# Substitutions in a nanobody against ribonuclease HII

The starting design is a nanobody (VHH) that lays its CDR3 loop and neighbouring framework against a largely helical patch of ribonuclease HII from Actinomycetota. All structures and outcomes here come from computation, not from experiment.

Target: MASSRKGKPRATDGSGALFTHDLGLDCDLVAGADEAGRGCLAGPIVAAAVLLDRACLESEGNGRLSGIGDSKKLTAKARERLYPEVLTCAVRVVVVMRSARYIDAHGLHVSNIECLAKAIEGLGAGPEAVTLVDGFALKDCQVPHRKLVKGDNTSAAVAAASVIAKVTRDRCMARAGIQYEGYGFEGHKGYASPGHRDAIRLLGPSPIHRLSFDSDAYAA

Starting nanobody: QVQLQESGGGLVQAGGSLRLSCAASERLDSSYVVGWFRQAPGREREFLAQIRLSDDNTYYAESVKDRTTISRDNAKNTVYLEMNNLNADDTGIYFCAALNRRISYGGGPLIYWGQGTQVTVSS

Predicted starting complex, target first:
Amino acid sequence: MASSRKGKPRATDGSGALFTHDLGLDCDLVAGADEAGRGCLAGPIVAAAVLLDRACLESEGNGRLSGIGDSKKLTAKARERLYPEVLTCAVRVVVVMRSARYIDAHGLHVSNIECLAKAIEGLGAGPEAVTLVDGFALKDCQVPHRKLVKGDNTSAAVAAASVIAKVTRDRCMARAGIQYEGYGFEGHKGYASPGHRDAIRLLGPSPIHRLSFDSDAYAA
Amino acid sequence: QVQLQESGGGLVQAGGSLRLSCAASERLDSSYVVGWFRQAPGREREFLAQIRLSDDNTYYAESVKDRTTISRDNAKNTVYLEMNNLNADDTGIYFCAALNRRISYGGGPLIYWGQGTQVTVSS
């Protein structure tokens, strides 16, 4: 009997609105999926899926996953702290990537949907899990799922996926900055900016630039 | 740090030529690429030409490559743009830019810009 737990009040279960949302789904497993890098001029699109159990949802919002939320609103330091904690707390994590060349050949939307679908399929959670996908209904995906608008701001599982996708992609882009000097990938992560466009004009596009995107930087 | 100063702009008649100079305040080593851009009123900057200082390899925008030459004088620390057969569409402010391939800062590449020189082509 755990009677020795006297004297410390429990944190409110699900302490943040994100964890409260997932606990309210009345299931033992919640999966979340999100992507990073959809709008970049360069580099891969990265999707992540994260499977959380009820024990994690009940306890870790005030513990290991404290402060988790929309990865774009977190500092880089906060994302780097949370990344290993998600890996520790989650039942399973899946990451799926598609290169700029793949995006050029197949289209951005197709690549994004494929990455998200393969990520949630890779979780192997079965029909008893509730699966939440940030912003997209995944046509032809055999895994039952729900589209969740602004899901990284609503669901703890989606927020966790957003952190995994963002950190993974940011690390890819930092390495790309070493391999392809002068574009500034380590800072802007492949997103458009006046400096990034000017670097493309001065250096030409790199092998990881998405040439199918309509950018005046390619008009040389 | 590095300062770039363009010169050689002004009024040119259609069919004429221009020769612009971009003088750097300090020597640019082999890590730099130097390019020329122009900007017509109300439009975004347009790339014209670049020269890589490591090997003098050059590259030109398709729209101007038949009438444009970029070159440098290493002793004078100066990069030149020559353009022939000018027309009214060549009117604008011409900018020199230097990109250091080995350095990036904050969220982007390290690019130094000149203040620009006006070229006006009269018909």

Numbering runs sequentially along each chain, not by an antibody scheme. The nanobody's Val33, Phe37, Phe47, Leu99, Pro109, Ile111 and Trp113 gather around the target's helical stretch from Gly195 to Leu203. Nearby, its Arg101 and Ser104 hydrogen-bond to target Gly182 and Glu186, respectively. Every substitution is in the nanobody and is made on the running best, initially this design.

1. Pro109 in CDR3 rests against target Tyr183, Gly195 and Ala199. Would p.Pro109Thr outcompete the running best? No, it is predicted to lose by a wide margin. The candidate has no reliable modelled placement on the target. Proline's rigid, nonpolar ring probably both shapes the loop and fits against the small helix residues, which polar threonine may do poorly.

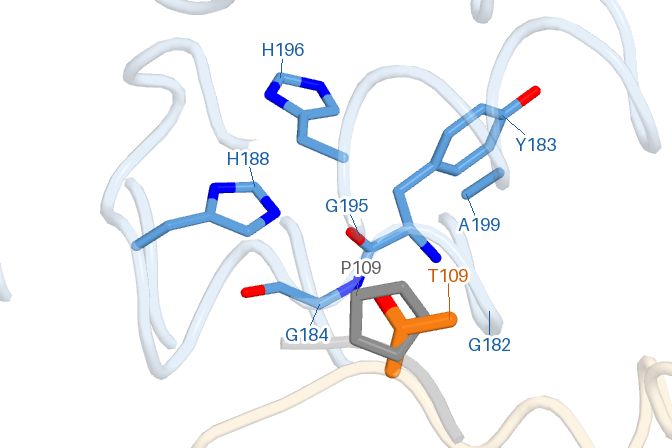
The p.Pro109Thr site, with the old side chain in gray, the new one in orange and target residues, including Tyr183, Gly195 and Ala199, in blue. The close-ups each come from a single predicted structure, whose polar contacts are dashed; the discussion ignores those that don't recur across predictions.

2. Tyr59 in CDR2 only grazes target Ala220. Would ordering p.Tyr59Arg give us a better binder? Yes, a far better one is predicted, and it becomes the running best. Arg59 hydrogen-bonds to the backbone of target Ile200 and Arg201. Elsewhere, Arg101 gains contact with target Glu181, while Arg45 loses its salt bridge to target Asp198. Carbonyls near a helix's end suit a long, positive hydrogen-bond donor, which may help here, though removing tyrosine could also contribute.

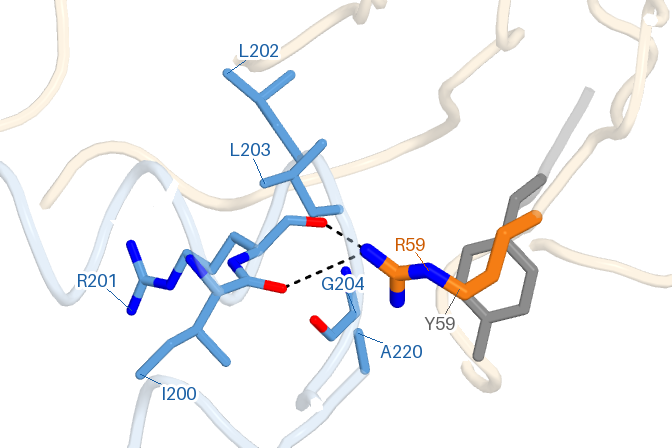
The p.Tyr59Arg site with target Ile200, Arg201 and Ala220.

3. Arg59 bonds to target Ile200 and Arg201; Arg101 meets target Glu181, Gly182 and Leu203; and Pro109 sits against target Tyr183, Gly195 and Ala199. Should p.Arg59Ile/p.Arg101Tyr/p.Pro109Phe be considered a downgrade? Yes, a severe one in the prediction, with no dependable binding arrangement. Isoleucine cannot make arginine's side-chain bonds, and phenylalanine may crowd the proline site, but no single substitution can be blamed.

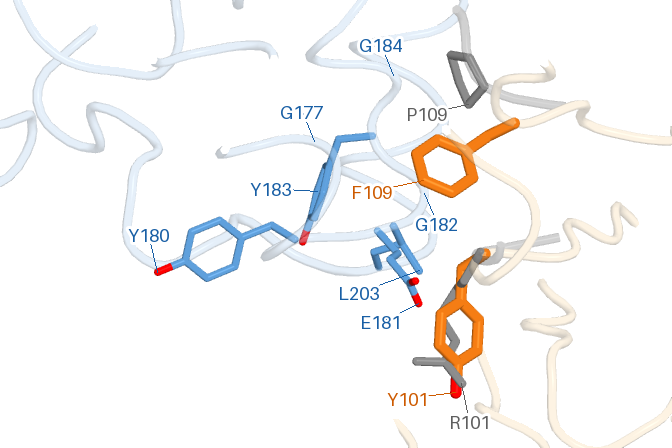
The p.Arg101Tyr and p.Pro109Phe sites, laid onto the earlier design's pose, with target Glu181, Gly182, Tyr183 and Leu203.

4. Val33 in CDR1 contacts target Leu202 and Leu203. In CDR3, Gly107 brushes target Gly187 and His188, and Ile111 lies against target Asp198 and Leu202. Would p.Val33Thr/p.Gly107Ser/p.Ile111Tyr outcompete the running best? No, it is expected to lose heavily. Its position on the target is uncertain. Added polarity and bulk around the target's leucines may spoil the hydrophobic fit, although the three effects cannot be separated.

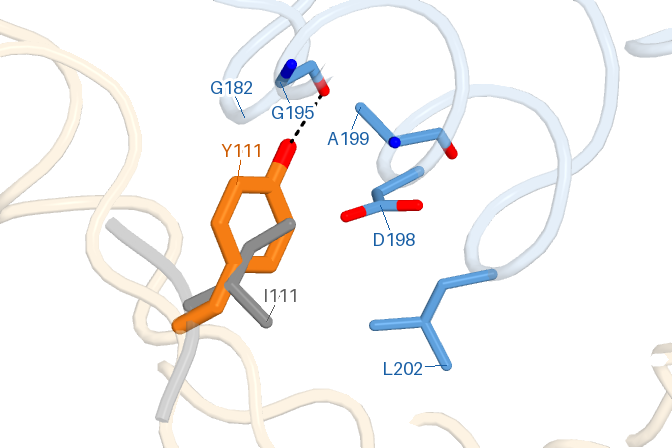
The p.Ile111Tyr site with target Asp198, Ala199 and Leu202.

5. Arg59 reaches the backbone of target Ile200 and Arg201. Would ordering p.Arg59Gln give us a better binder? No, a worse one is predicted. Gln59 finds no lasting contact, and Arg45 loses a backbone hydrogen bond with target Arg201. Shorter and uncharged, glutamine apparently cannot stand in for arginine in this design.

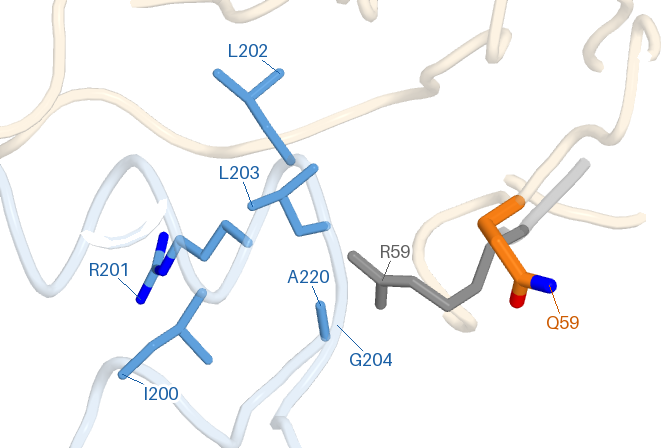
The p.Arg59Gln site with target Ile200, Arg201 and Gly204.

6. Gln50 in CDR2 lies against target Leu202. Is p.Gln50Met a downgrade from the running best? No, it is modelled as essentially a lateral move and is not kept. Methionine touches the same leucine, suggesting that a less polar side chain of similar length adds little.

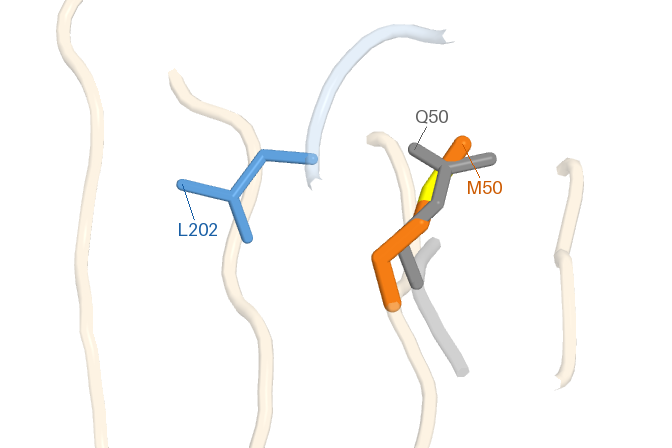
The p.Gln50Met site with target Leu202.

7. Arg101 in CDR3 touches target Glu181 and Leu203 and bonds backbone to backbone with target Gly182. Would p.Arg101Ile outcompete the running best? Plausibly not; they are predicted to be evenly matched, so arginine stays. Isoleucine keeps the bond and contacts target Glu181 and Gly182. A positive charge seems unnecessary here, despite the nearby glutamate.

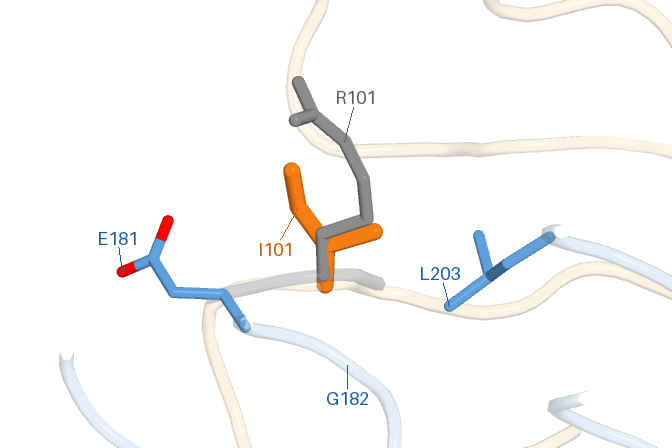
The p.Arg101Ile site with target Glu181, Gly182 and Leu203.

8. With Arg101 still against target Glu181, Gly182 and Leu203, would ordering p.Arg101Lys give us a better binder? No, an equivalent one is expected, and the running best stands. Lysine reproduces arginine's contacts, although Val33 loses touch with target Leu202. One long, positive side chain probably serves much like the other.

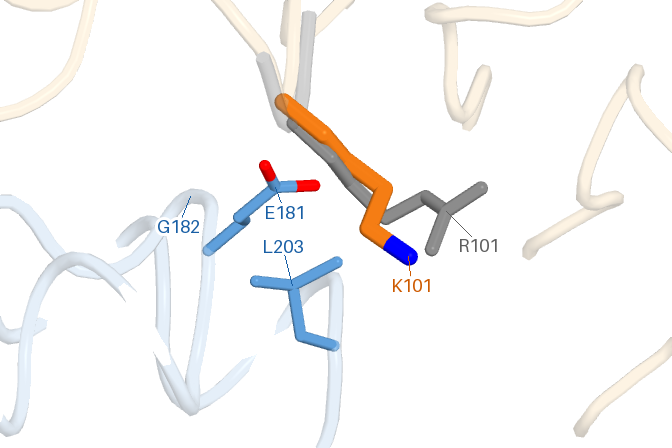
The p.Arg101Lys site with target Glu181, Gly182 and Leu203.

9. Gly106 in CDR3 has no consistent partner on the target. Should p.Gly106Asn count as a downgrade? No, the computed result is a sideways step, and glycine stays. Asparagine finds no partner either, which may explain the tolerance. Arg45 loses its backbone hydrogen bond with target Arg201 at no evident cost.

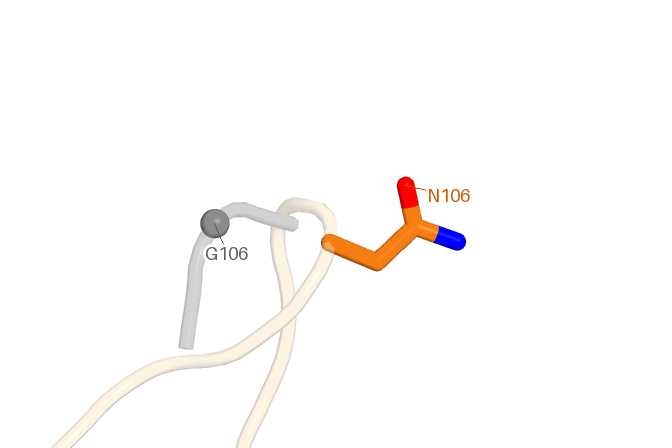
The nanobody's p.Gly106Asn site.

10. Asn100 in CDR3 makes no sustained contact with the target. Would p.Asn100Val outcompete the running best? Yes, it is predicted to, and it is carried forward. Val100 only skims target Gly182, but Ile103 now rests on target Ile178 and Glu186, and Ser104 gains a backbone hydrogen bond with that glutamate. Arg101 gives up its backbone bond to target Gly182. Branched valine restricts the backbone and may act indirectly, settling the loop into a better fit.

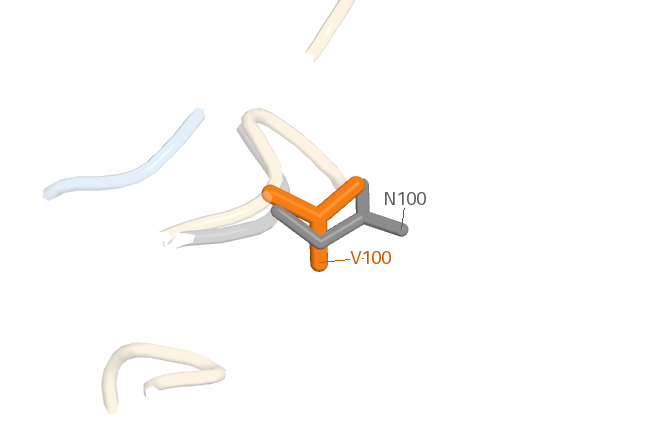
The nanobody's p.Asn100Val site.

11. Gly106 still lacks a stable target contact. Would ordering p.Gly106Pro give us a better binder than we have now? No, the prediction is a worse binder. Proline lightly touches target Gly187 and His188, while Ile103's packing and Ser104's backbone bond with target Glu186 both disappear. Since asparagine is tolerated in the earlier design, the likely problem is proline's constraint on loop shape.

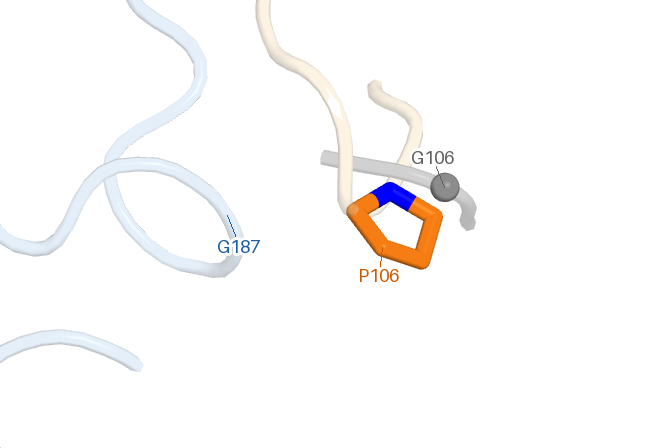
The p.Gly106Pro site with target Gly187.

12. Ser30 in CDR1 does not regularly touch the target. Is p.Ser30Asp a downgrade? No, it is predicted to be about level and is not adopted. Aspartate also stays unengaged, so its charge probably lies too far from the interface to matter.

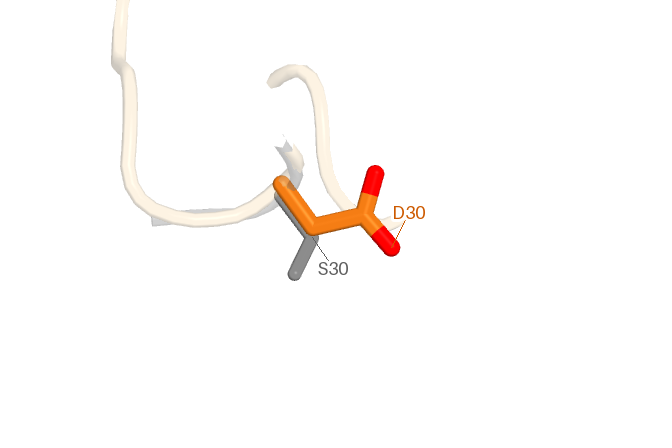
The nanobody's p.Ser30Asp site.

13. Ser54 in CDR2 has no persistent target contact. Would p.Ser54Ala outcompete the running best? Plausibly not; the two look evenly matched as modelled, and serine stays. Alanine likewise makes no lasting contact, suggesting that the hydroxyl is dispensable. Ser104 gains a hydrogen bond to target Glu186 without evident benefit.

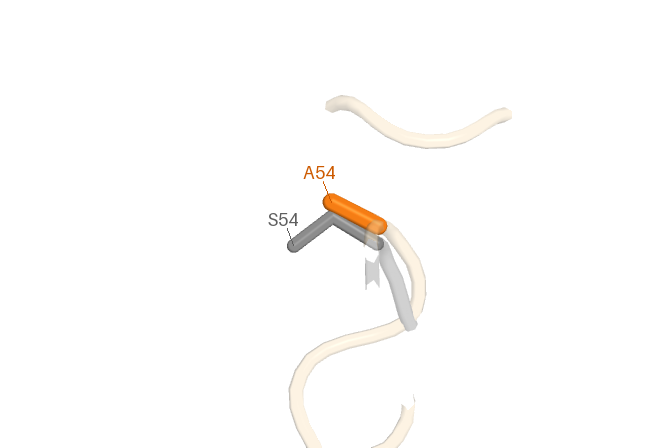
The nanobody's p.Ser54Ala site.

14. Gln50 contacts target Leu202, while Tyr32 in CDR1 and Leu53 in CDR2 have no regular target partners. Would ordering p.Tyr32Trp/p.Gln50Thr/p.Leu53Trp give us a better binder? Yes, a better one is predicted, and all three substitutions join the running best. Thr50 both touches target Leu202 and hydrogen-bonds to its backbone, and Arg59 gains contact with target Gly204. Threonine's methyl and hydroxyl suit that double role. Neither tryptophan steadily engages the target, but either could reshape the loops, so the credit belongs to the set.

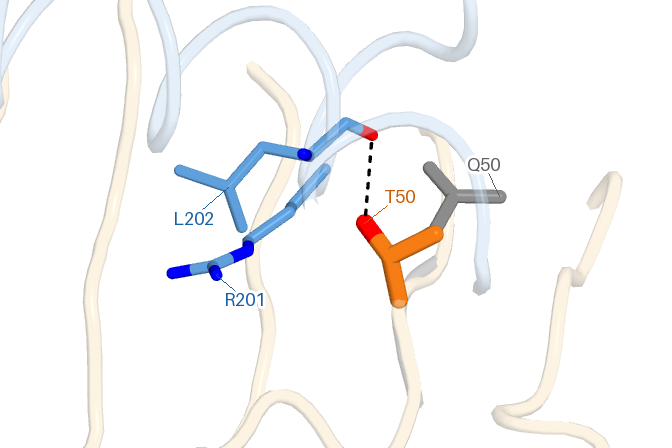
The p.Gln50Thr site with target Arg201 and Leu202.

15. Ile103 in CDR3 leans on target Ile178 and Glu186. Should p.Ile103Tyr be considered a downgrade? No, it is computed to be a lateral move, and isoleucine stays. Tyrosine keeps both contacts, reaches target Gly177 and makes a backbone hydrogen bond with target Glu181. Tyr105 adds another with target Glu186. The contacts do not explain why no gain follows.

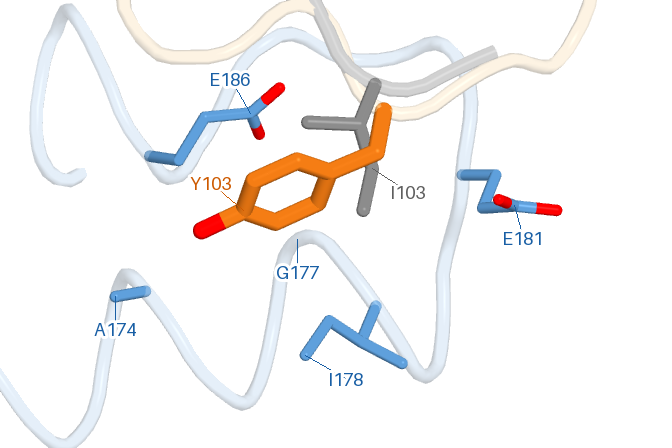
The p.Ile103Tyr site with target Gly177, Ile178, Glu181 and Glu186.

16. Arg59 now bonds to the backbone of target Arg201 and touches target Gly204. Would p.Arg59Gly outcompete the running best? Plausibly not; the prediction has them evenly matched, and arginine is retained. Glycine keeps neither interaction, so contacts alone cannot reconcile this with glutamine's poorer showing. The intervening substitutions may have reduced the reliance on arginine, or glycine may be easier to accommodate than glutamine or tyrosine.

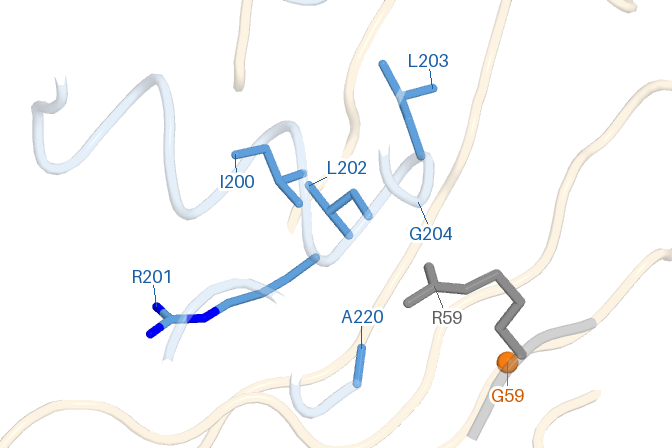
The p.Arg59Gly site with target Ile200, Arg201 and Gly204.

The best design overall is candidate 14, carrying p.Tyr32Trp/p.Gln50Thr/p.Leu53Trp/p.Tyr59Arg/p.Asn100Val. It is predicted to bind far better than the starting design, and its interface is modelled with confidence.

Final nanobody: QVQLQESGGGLVQAGGSLRLSCAASERLDSSWVVGWFRQAPGREREFLATIRWSDDNTRYAESVKDRTTISRDNAKNTVYLEMNNLNADDTGIYFCAALVRRISYGGGPLIYWGQGTQVTVSS

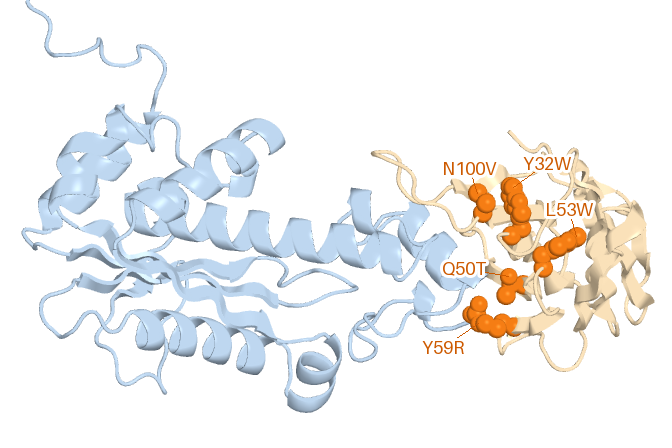
The whole final complex, with the target in pale blue, the nanobody in pale orange and side chains that differ from the start as orange spheres.

The predictions favor a hydrophobic cradle around the target helix bearing Leu202 and Leu203. The nanobody supplies it through aliphatic Val33, Leu99 and Ile111, aromatic Phe37, Phe47 and Trp113, and compact Pro109, of which only the proline is tested alone. They also favor designs with hydrogen-bond donors facing that helix's end, as at nanobody Thr50 and Arg59, although threonine's contribution is not isolated and arginine is replaceable by glycine in the final design.

In CDR3, the predictions favor valine at 100, with a bulky side chain at 103 against target Ile178 and with Ser104 bonded to target Glu186. Nanobody position 101 accepts arginine, lisine's close chemistry in lysine, or isoleucine. They disfavor threonine in place of Pro109, proline at 106, tyrosine or glutamine at 59 in the earlier designs and, less certainly, added polarity or bulk within the cradle. Extra contacts alone are no assurance of better predicted binding.